The starting design is a 66-residue minibinder against a heat-shock protein from Staphylococcus. Its two helices, joined by a loop and a short strand, lie against a target helix and the neighboring strands.

Target sequence: MTENTLNRNLPFDLLDELFTTDRQFKADVFETDQAYQVEAELPGIDKDQVNIDFDENVLTIRNEAKEISNETAEQYILKERKNVARKRQFIFKNVDQADISATFNNGILTVTLPKKQTKTQINID

Starting design: HLNVDRRELPRLERELRAHYARVFLGRIRRFWDSDEGALAIQFVLAAVRRQYERDLRALRRAAAAQ

On the binder's first helix, R17, Y20, A21, F24 and L25 cover a hydrophobic patch formed by target L14, L15, L18 and F19, while W32 reaches target L6, L10, P11 and K93. In the binder's strand, A38 meets target I91 and L39 meets target Y36. The second helix sets I41 and Q42 against the target strand at F90 and I91, then runs past target L18, F19 and T21. All structures here are models, and the effects on binding are computed estimates that no experiment has tested.

The starting design is the first baseline, and every mutation is in the binder.

## Mutant 1: A40D

A40D, in the strand, is predicted to improve binding greatly. The alanine has no lasting partner, whereas the aspartate forms a salt bridge with target R88 and rests against target F90. The binder also shifts: F31 gains contacts with target I91 and K93, L25 moves from target L15 to L10, and Y20 and A21 leave target F19. The new charge pair plausibly anchors this pose. A40D joins the baseline.

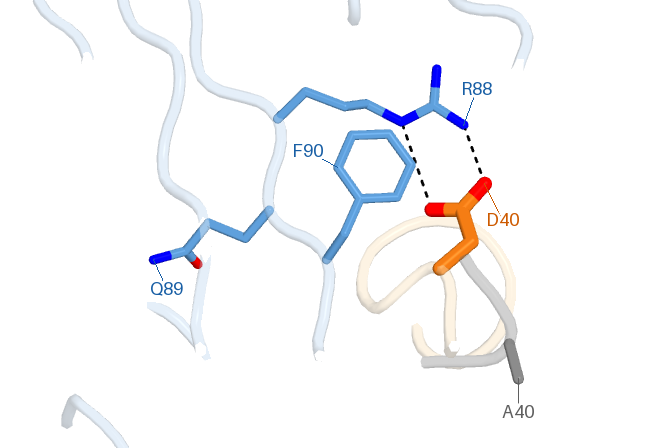
A40D, with the old binder laid onto the new pose, shows the old side chain in gray, the new one in orange and target R88, Q89 and F90 in blue. Throughout, dashed lines are the polar contacts of just the one model drawn; the text goes by what most predictions agree on, which may be fewer bonds.

## Mutant 2: A38G

The calculation strongly disfavors A38G. In the shifted pose, this strand alanine nestles against target Y36 and F92, which glycine only grazes. Losing the methyl group probably loosens the fit against these rings, and glycine may also make the strand too flexible. A38 stays.

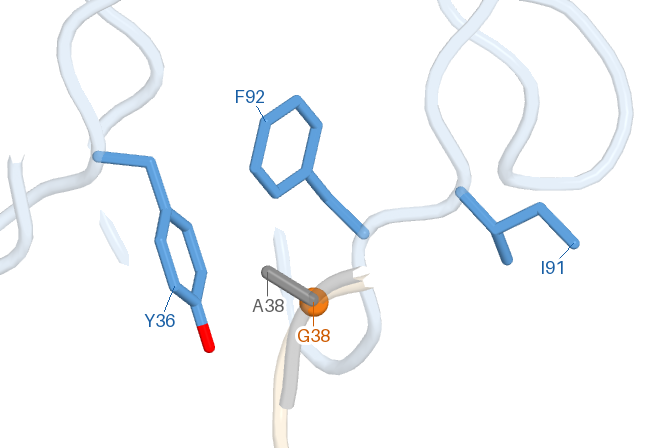
A38G is shown with target Y36, I91 and F92.

## Mutant 3: D33L, L39A, L45I

Together, D33L, L39A and L45I have a large negative predicted effect. In the strand, A39 keeps the backbone hydrogen bond to target I91 but loses the leucine's packing against it. L33, on the first helix, merely brushes target K93, and I45, on the second, still meets target L18. Binder Q42 also loses its hold on target Q89. Weaker contact along the strand is a plausible cause, though no mutation is isolated. None is kept.

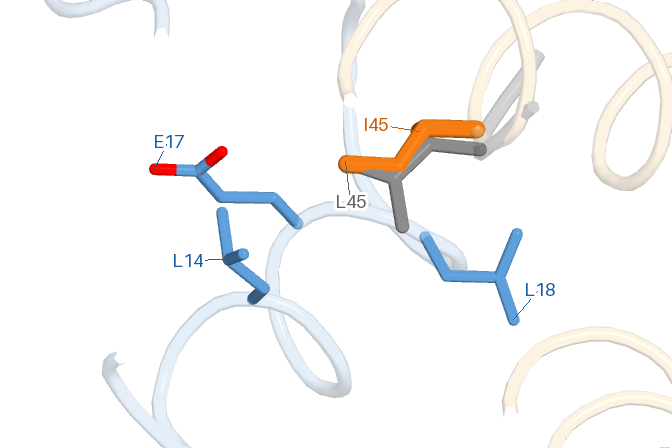
L45I is shown with target L14, E17 and L18.

## Mutant 4: A38K

A38K is predicted to impair binding severely. The lysine gains a salt bridge with target E31 and still touches target Y36, but gives up the alanine's contact with target F92. Glycine loses that packing too, which suggests that a snug fit here is worth more than an added charge pair. The baseline keeps alanine.

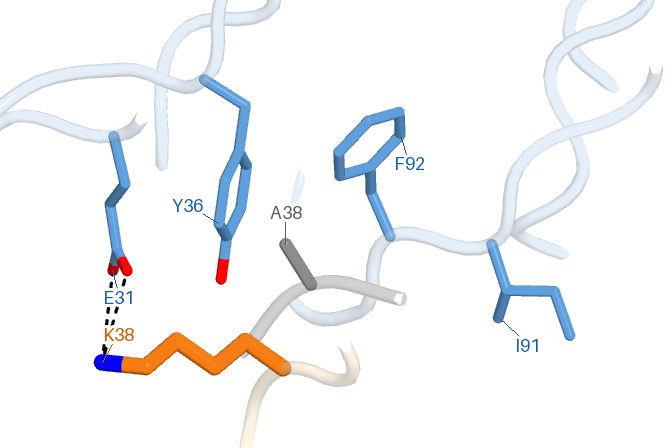
A38K appears among target E31, Y36, I91 and F92.

## Mutant 5: L45W

L45W, on the second helix, leaves predicted binding about the same. Tryptophan retains the contact with target L18, adds a hydrogen bond to its backbone and reaches target F19. Meanwhile, binder V48 loses target L18, and binder R49 loses its hydrogen bonds to target E17 and L18. The bulky ring's gains may be offset by its neighbors' losses, and it is not adopted.

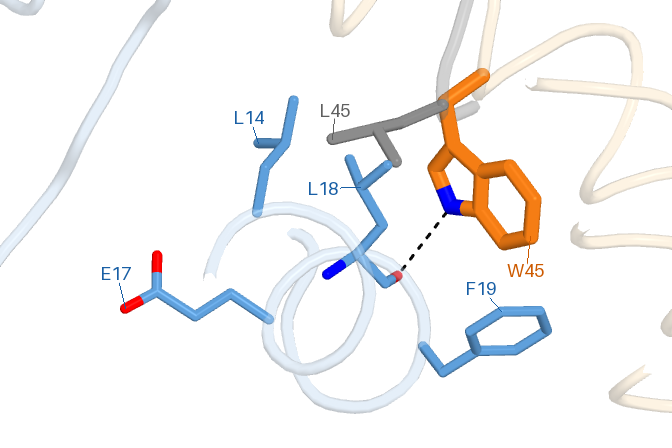
L45W is drawn beside target L14, E17, L18 and F19.

## Mutant 6: A21L, E36Q, G37W

The combination of A21L, E36Q and G37W is strongly disfavored by the calculation. The mutant cannot be placed reliably, so its contacts are unknown. In the baseline, A21 on the first helix skims the target helix, the loop backbone at E36 and G37 hydrogen-bonds to target K93, and G37 also bonds to target Y36. Tryptophan might distort a turn that suits glycine, but the other mutations could contribute. The baseline stands.

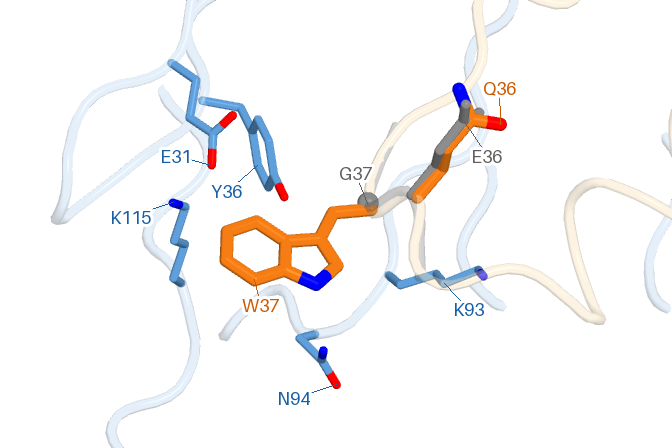
G37W and E36Q are shown with target E31, Y36, K93, N94 and K115.

## Mutant 7: Q42W

The predicted effect of Q42W, early in the second helix, is neutral. Both side chains lie against target Q24 and R88, but tryptophan loses the glutamine's packing and hydrogen bond with target Q89. Either that bond is dispensable or the larger ring compensates for it. Q42 remains.

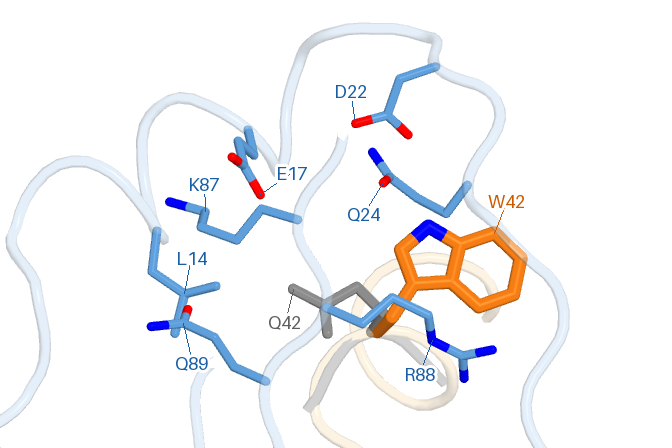
Q42W is shown with surrounding target residues, including Q24, R88 and Q89.

## Mutant 8: L25F, F31Y, L45I

L25F, F31Y and L45I are jointly predicted to impair binding greatly, and no dependable arrangement of the complex emerges. In the baseline, these helical positions all touch the target: L25 at target L10, F31 at target I91 and K93, and L45 at target L18. Extra bulk, a hydroxyl or a branch near the backbone could each upset close packing. L45I recurs from mutant 3, but again in company, so its role is unresolved. All are dropped.

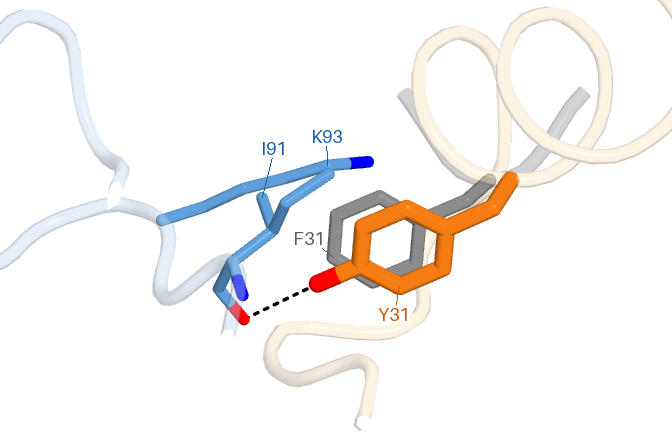
F31Y is drawn next to target I91 and K93.

## Mutant 9: A38G, Q42R, Y52E

For A38G, Q42R and Y52E, the predicted effect is strongly negative. The binder's placement is too uncertain to read new contacts. A38G is already costly alone and may be explanation enough. On the second helix, Q42R could also bring a positive charge near target R88, while Y52E replaces an aromatic partner of target F19 with an acid. The baseline is unchanged.

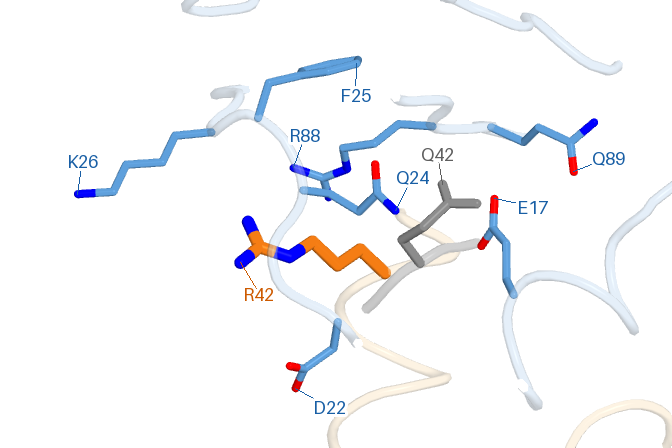
Q42R appears with nearby target residues, including E17, Q24, R88 and Q89.

## Mutant 10: L45M

L45M is favored by the calculation. Where leucine meets only target L18, methionine spans target L14, E17 and L18. Binder Y20 and F24 gain contacts with target F19 and L18 respectively, although some packing against target Q89 and F90 is lost. A flexible, unbranched chain seems to follow this helix surface better than leucine or tryptophan does. L45M is carried forward with A40D.

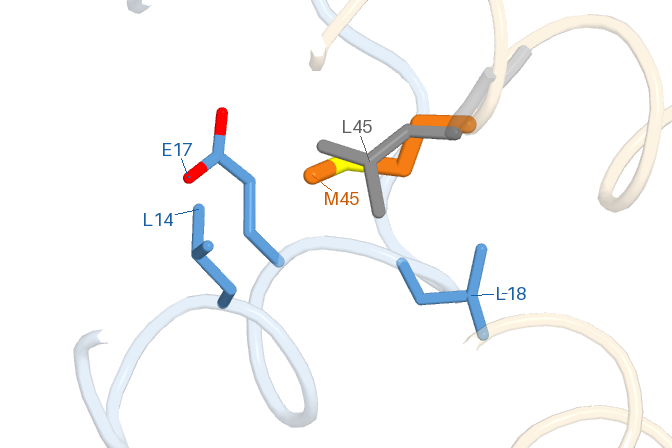
L45M is shown beside target L14, E17 and L18.

## Mutant 11: R6P

R6P makes no appreciable difference to predicted binding. Neither residue engages the target from this site near the start of the first helix. Proline can disrupt a helix, but any disturbance here is probably too remote to matter. The baseline retains R6.

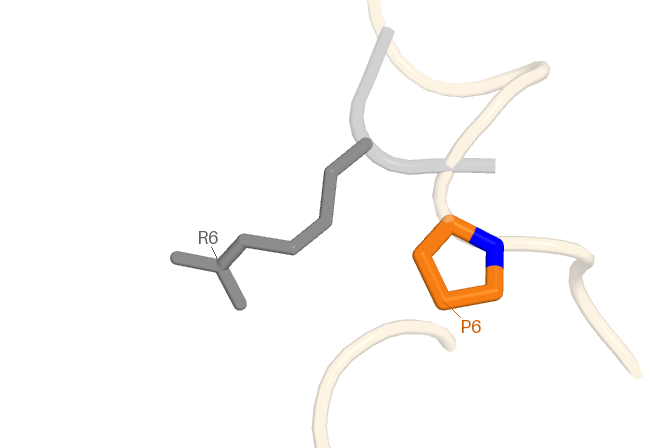
R6P is shown with no target residue close enough to draw.

## Mutant 12: L39M, R49M, Y52W

The calculation heavily disfavors L39M, R49M and Y52W together. M39 preserves the strand's contacts with target I91, and W52 still lies against target F19. The clearest change is on the second helix, where R49 hydrogen-bonds to the backbone of target E17, L18 and T20, and methionine offers only nonpolar contact with target L18 and F19. Binder Q42 also loses a hydrogen bond to target E17. These polar losses may explain the result, but R49M is not tested alone. None is retained.

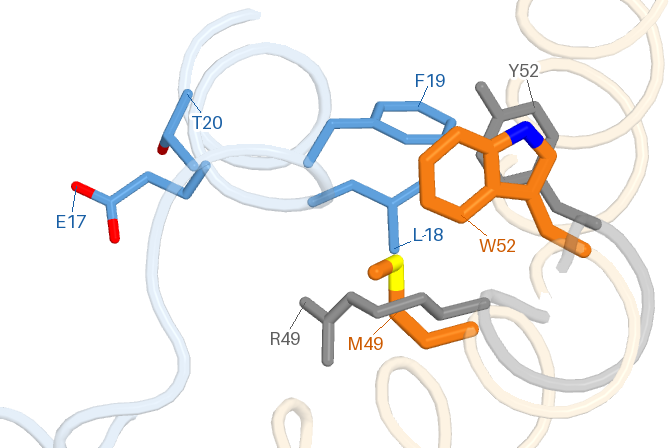
R49M and Y52W are drawn with target E17, L18, F19 and T20.

## Mutant 13: L39F, F43R, A47S

L39F, F43R and A47S are together predicted to improve binding. F39 keeps the leucine's backbone hydrogen bond and packing with target I91. On the second helix, R43 comes just within reach of target R88, where F43 has no stable partner, and position 47 stays off the interface. The aromatic ring may cover target I91 better, but the contacts do not explain the gain or single out a mutation. All three enter the baseline.

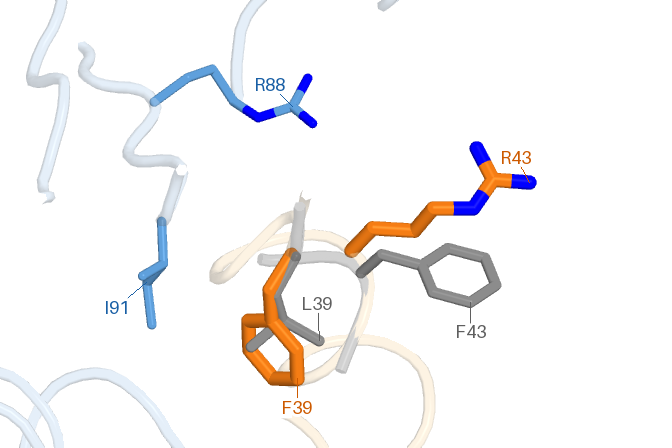
L39F and F43R are shown with target R88 and I91.

## Mutant 14: R49H

With R49H, predicted binding is essentially unchanged. Histidine keeps the arginine's hydrogen bond to the backbone of target L18, loses that to target E17 and adds contact with target F19. A shorter hydrogen-bond donor appears sufficient at the end of this target helix. R49 stays in the baseline.

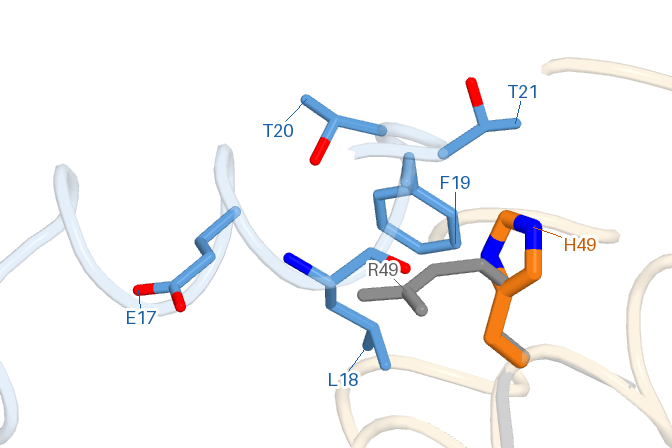
R49H appears alongside target E17, L18, F19, T20 and T21.

## Mutant 15: F24E

F24E, on the first helix, has a large negative predicted effect. The phenylalanine lies against target L18, and with glutamate the model finds no trustworthy binding position. Burying a carboxylate in this hydrophobic patch would likely cost it its water without supplying a polar partner. F24 is kept.

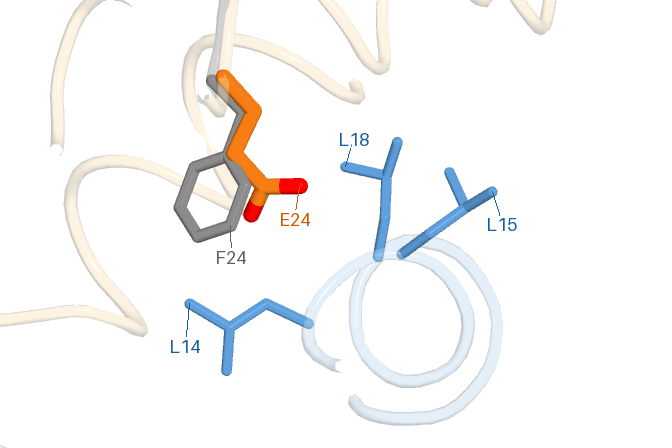
F24E is shown with target L14, L15 and L18.

## Mutant 16: D40L

D40L is predicted to impair binding sharply. Leucine keeps neither the salt bridge with target R88 nor the contact with target F90. The losses spread: binder F39 parts from target I91, and binder G37 loses its hydrogen bond to target Y36. Since alanine and leucine both fail to engage here, the aspartate probably helps hold the whole strand in place. D40 remains.

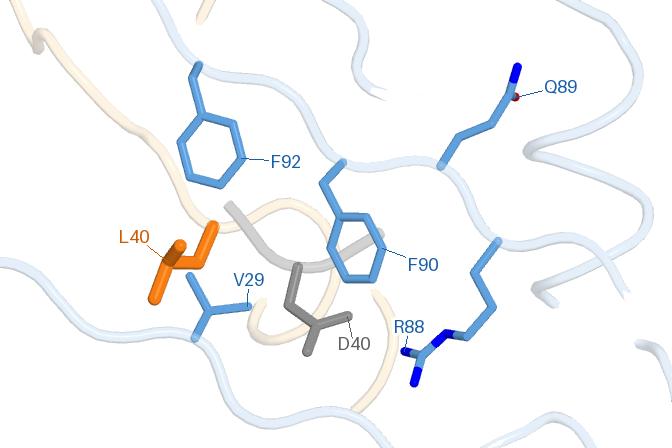
D40L is drawn with target V29, R88, Q89, F90 and F92.

## Mutant 17: Y20R, A21L, R43E

Y20R, A21L and R43E are disfavored as a set by the calculation. On the first helix, R20 still meets target F19, and the larger L21 reaches target L14 and L15, while binder L25 loses target L15. On the second, E43 gives up the arginine's glancing contact with target R88. Crowding by L21 is possible, but the contacts offer no clear cause. The set is not adopted.

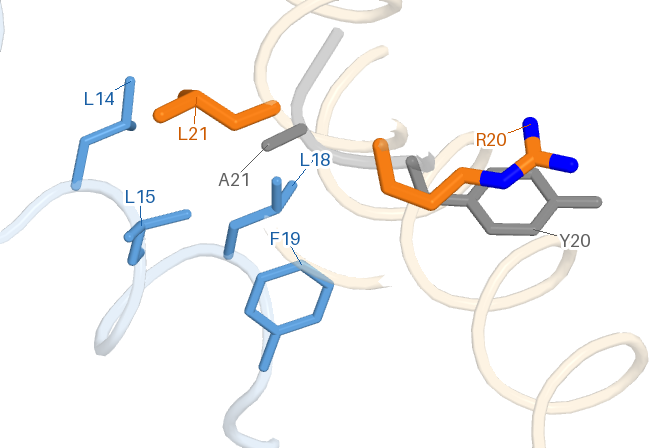
A21L and Y20R are shown with target L14, L15, L18 and F19.

## The resulting design

The best design is mutant 13, which carries L39F, A40D, F43R, L45M and A47S. It is predicted to bind far better than the starting design, and its interface is modeled with confidence.

Final sequence: HLNVDRRELPRLERELRAHYARVFLGRIRRFWDSDEGAFDIQRVMASVRRQYERDLRALRRAAAAQ

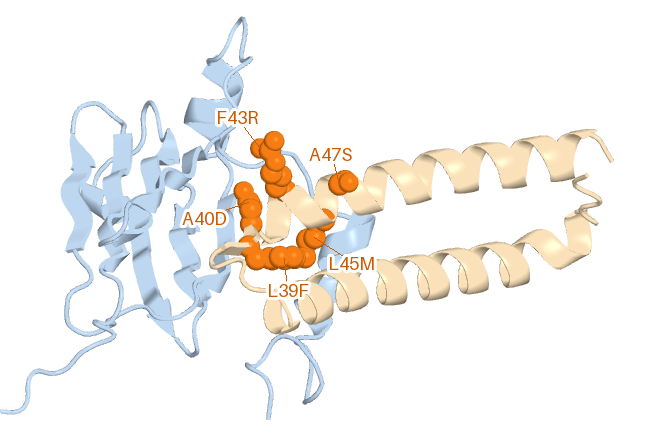
The whole final complex shows the target in pale blue and the binder in pale orange, with side chains that differ from the start as orange spheres.

## What the target wants

The predictions favor a binder that pairs with the target strand while covering the target helix. Along the strand, the backbones of binder G37, F39 and I41 hydrogen-bond to target K93, I91 and Q89, with binder F31 and W32 packed alongside. The clearest preferences are aspartate at binder position 40, facing target R88, and a small alanine at 38, against target Y36 and F92. A large hydrophobic residue appears to suit position 39, though that evidence comes from combined mutations.

Over target L14, L15, L18 and F19, the calculation favors nonpolar cover, notably phenylalanine at binder position 24 and methionine at 45. Position 49 seems best served by a donor to the target backbone, either arginine or histidine, while positions 6 and 42 tolerate the single changes tried.

The predictions argue against an acid at binder position 24, glycine or lysine at 38, and a nonpolar residue at 40. Bulk at 37, isoleucine at 45 and methionine at 49 are suspect, but only as members of disfavored combinations. A new salt bridge or a larger ring brings no assured gain in predicted binding when existing contacts are lost in exchange.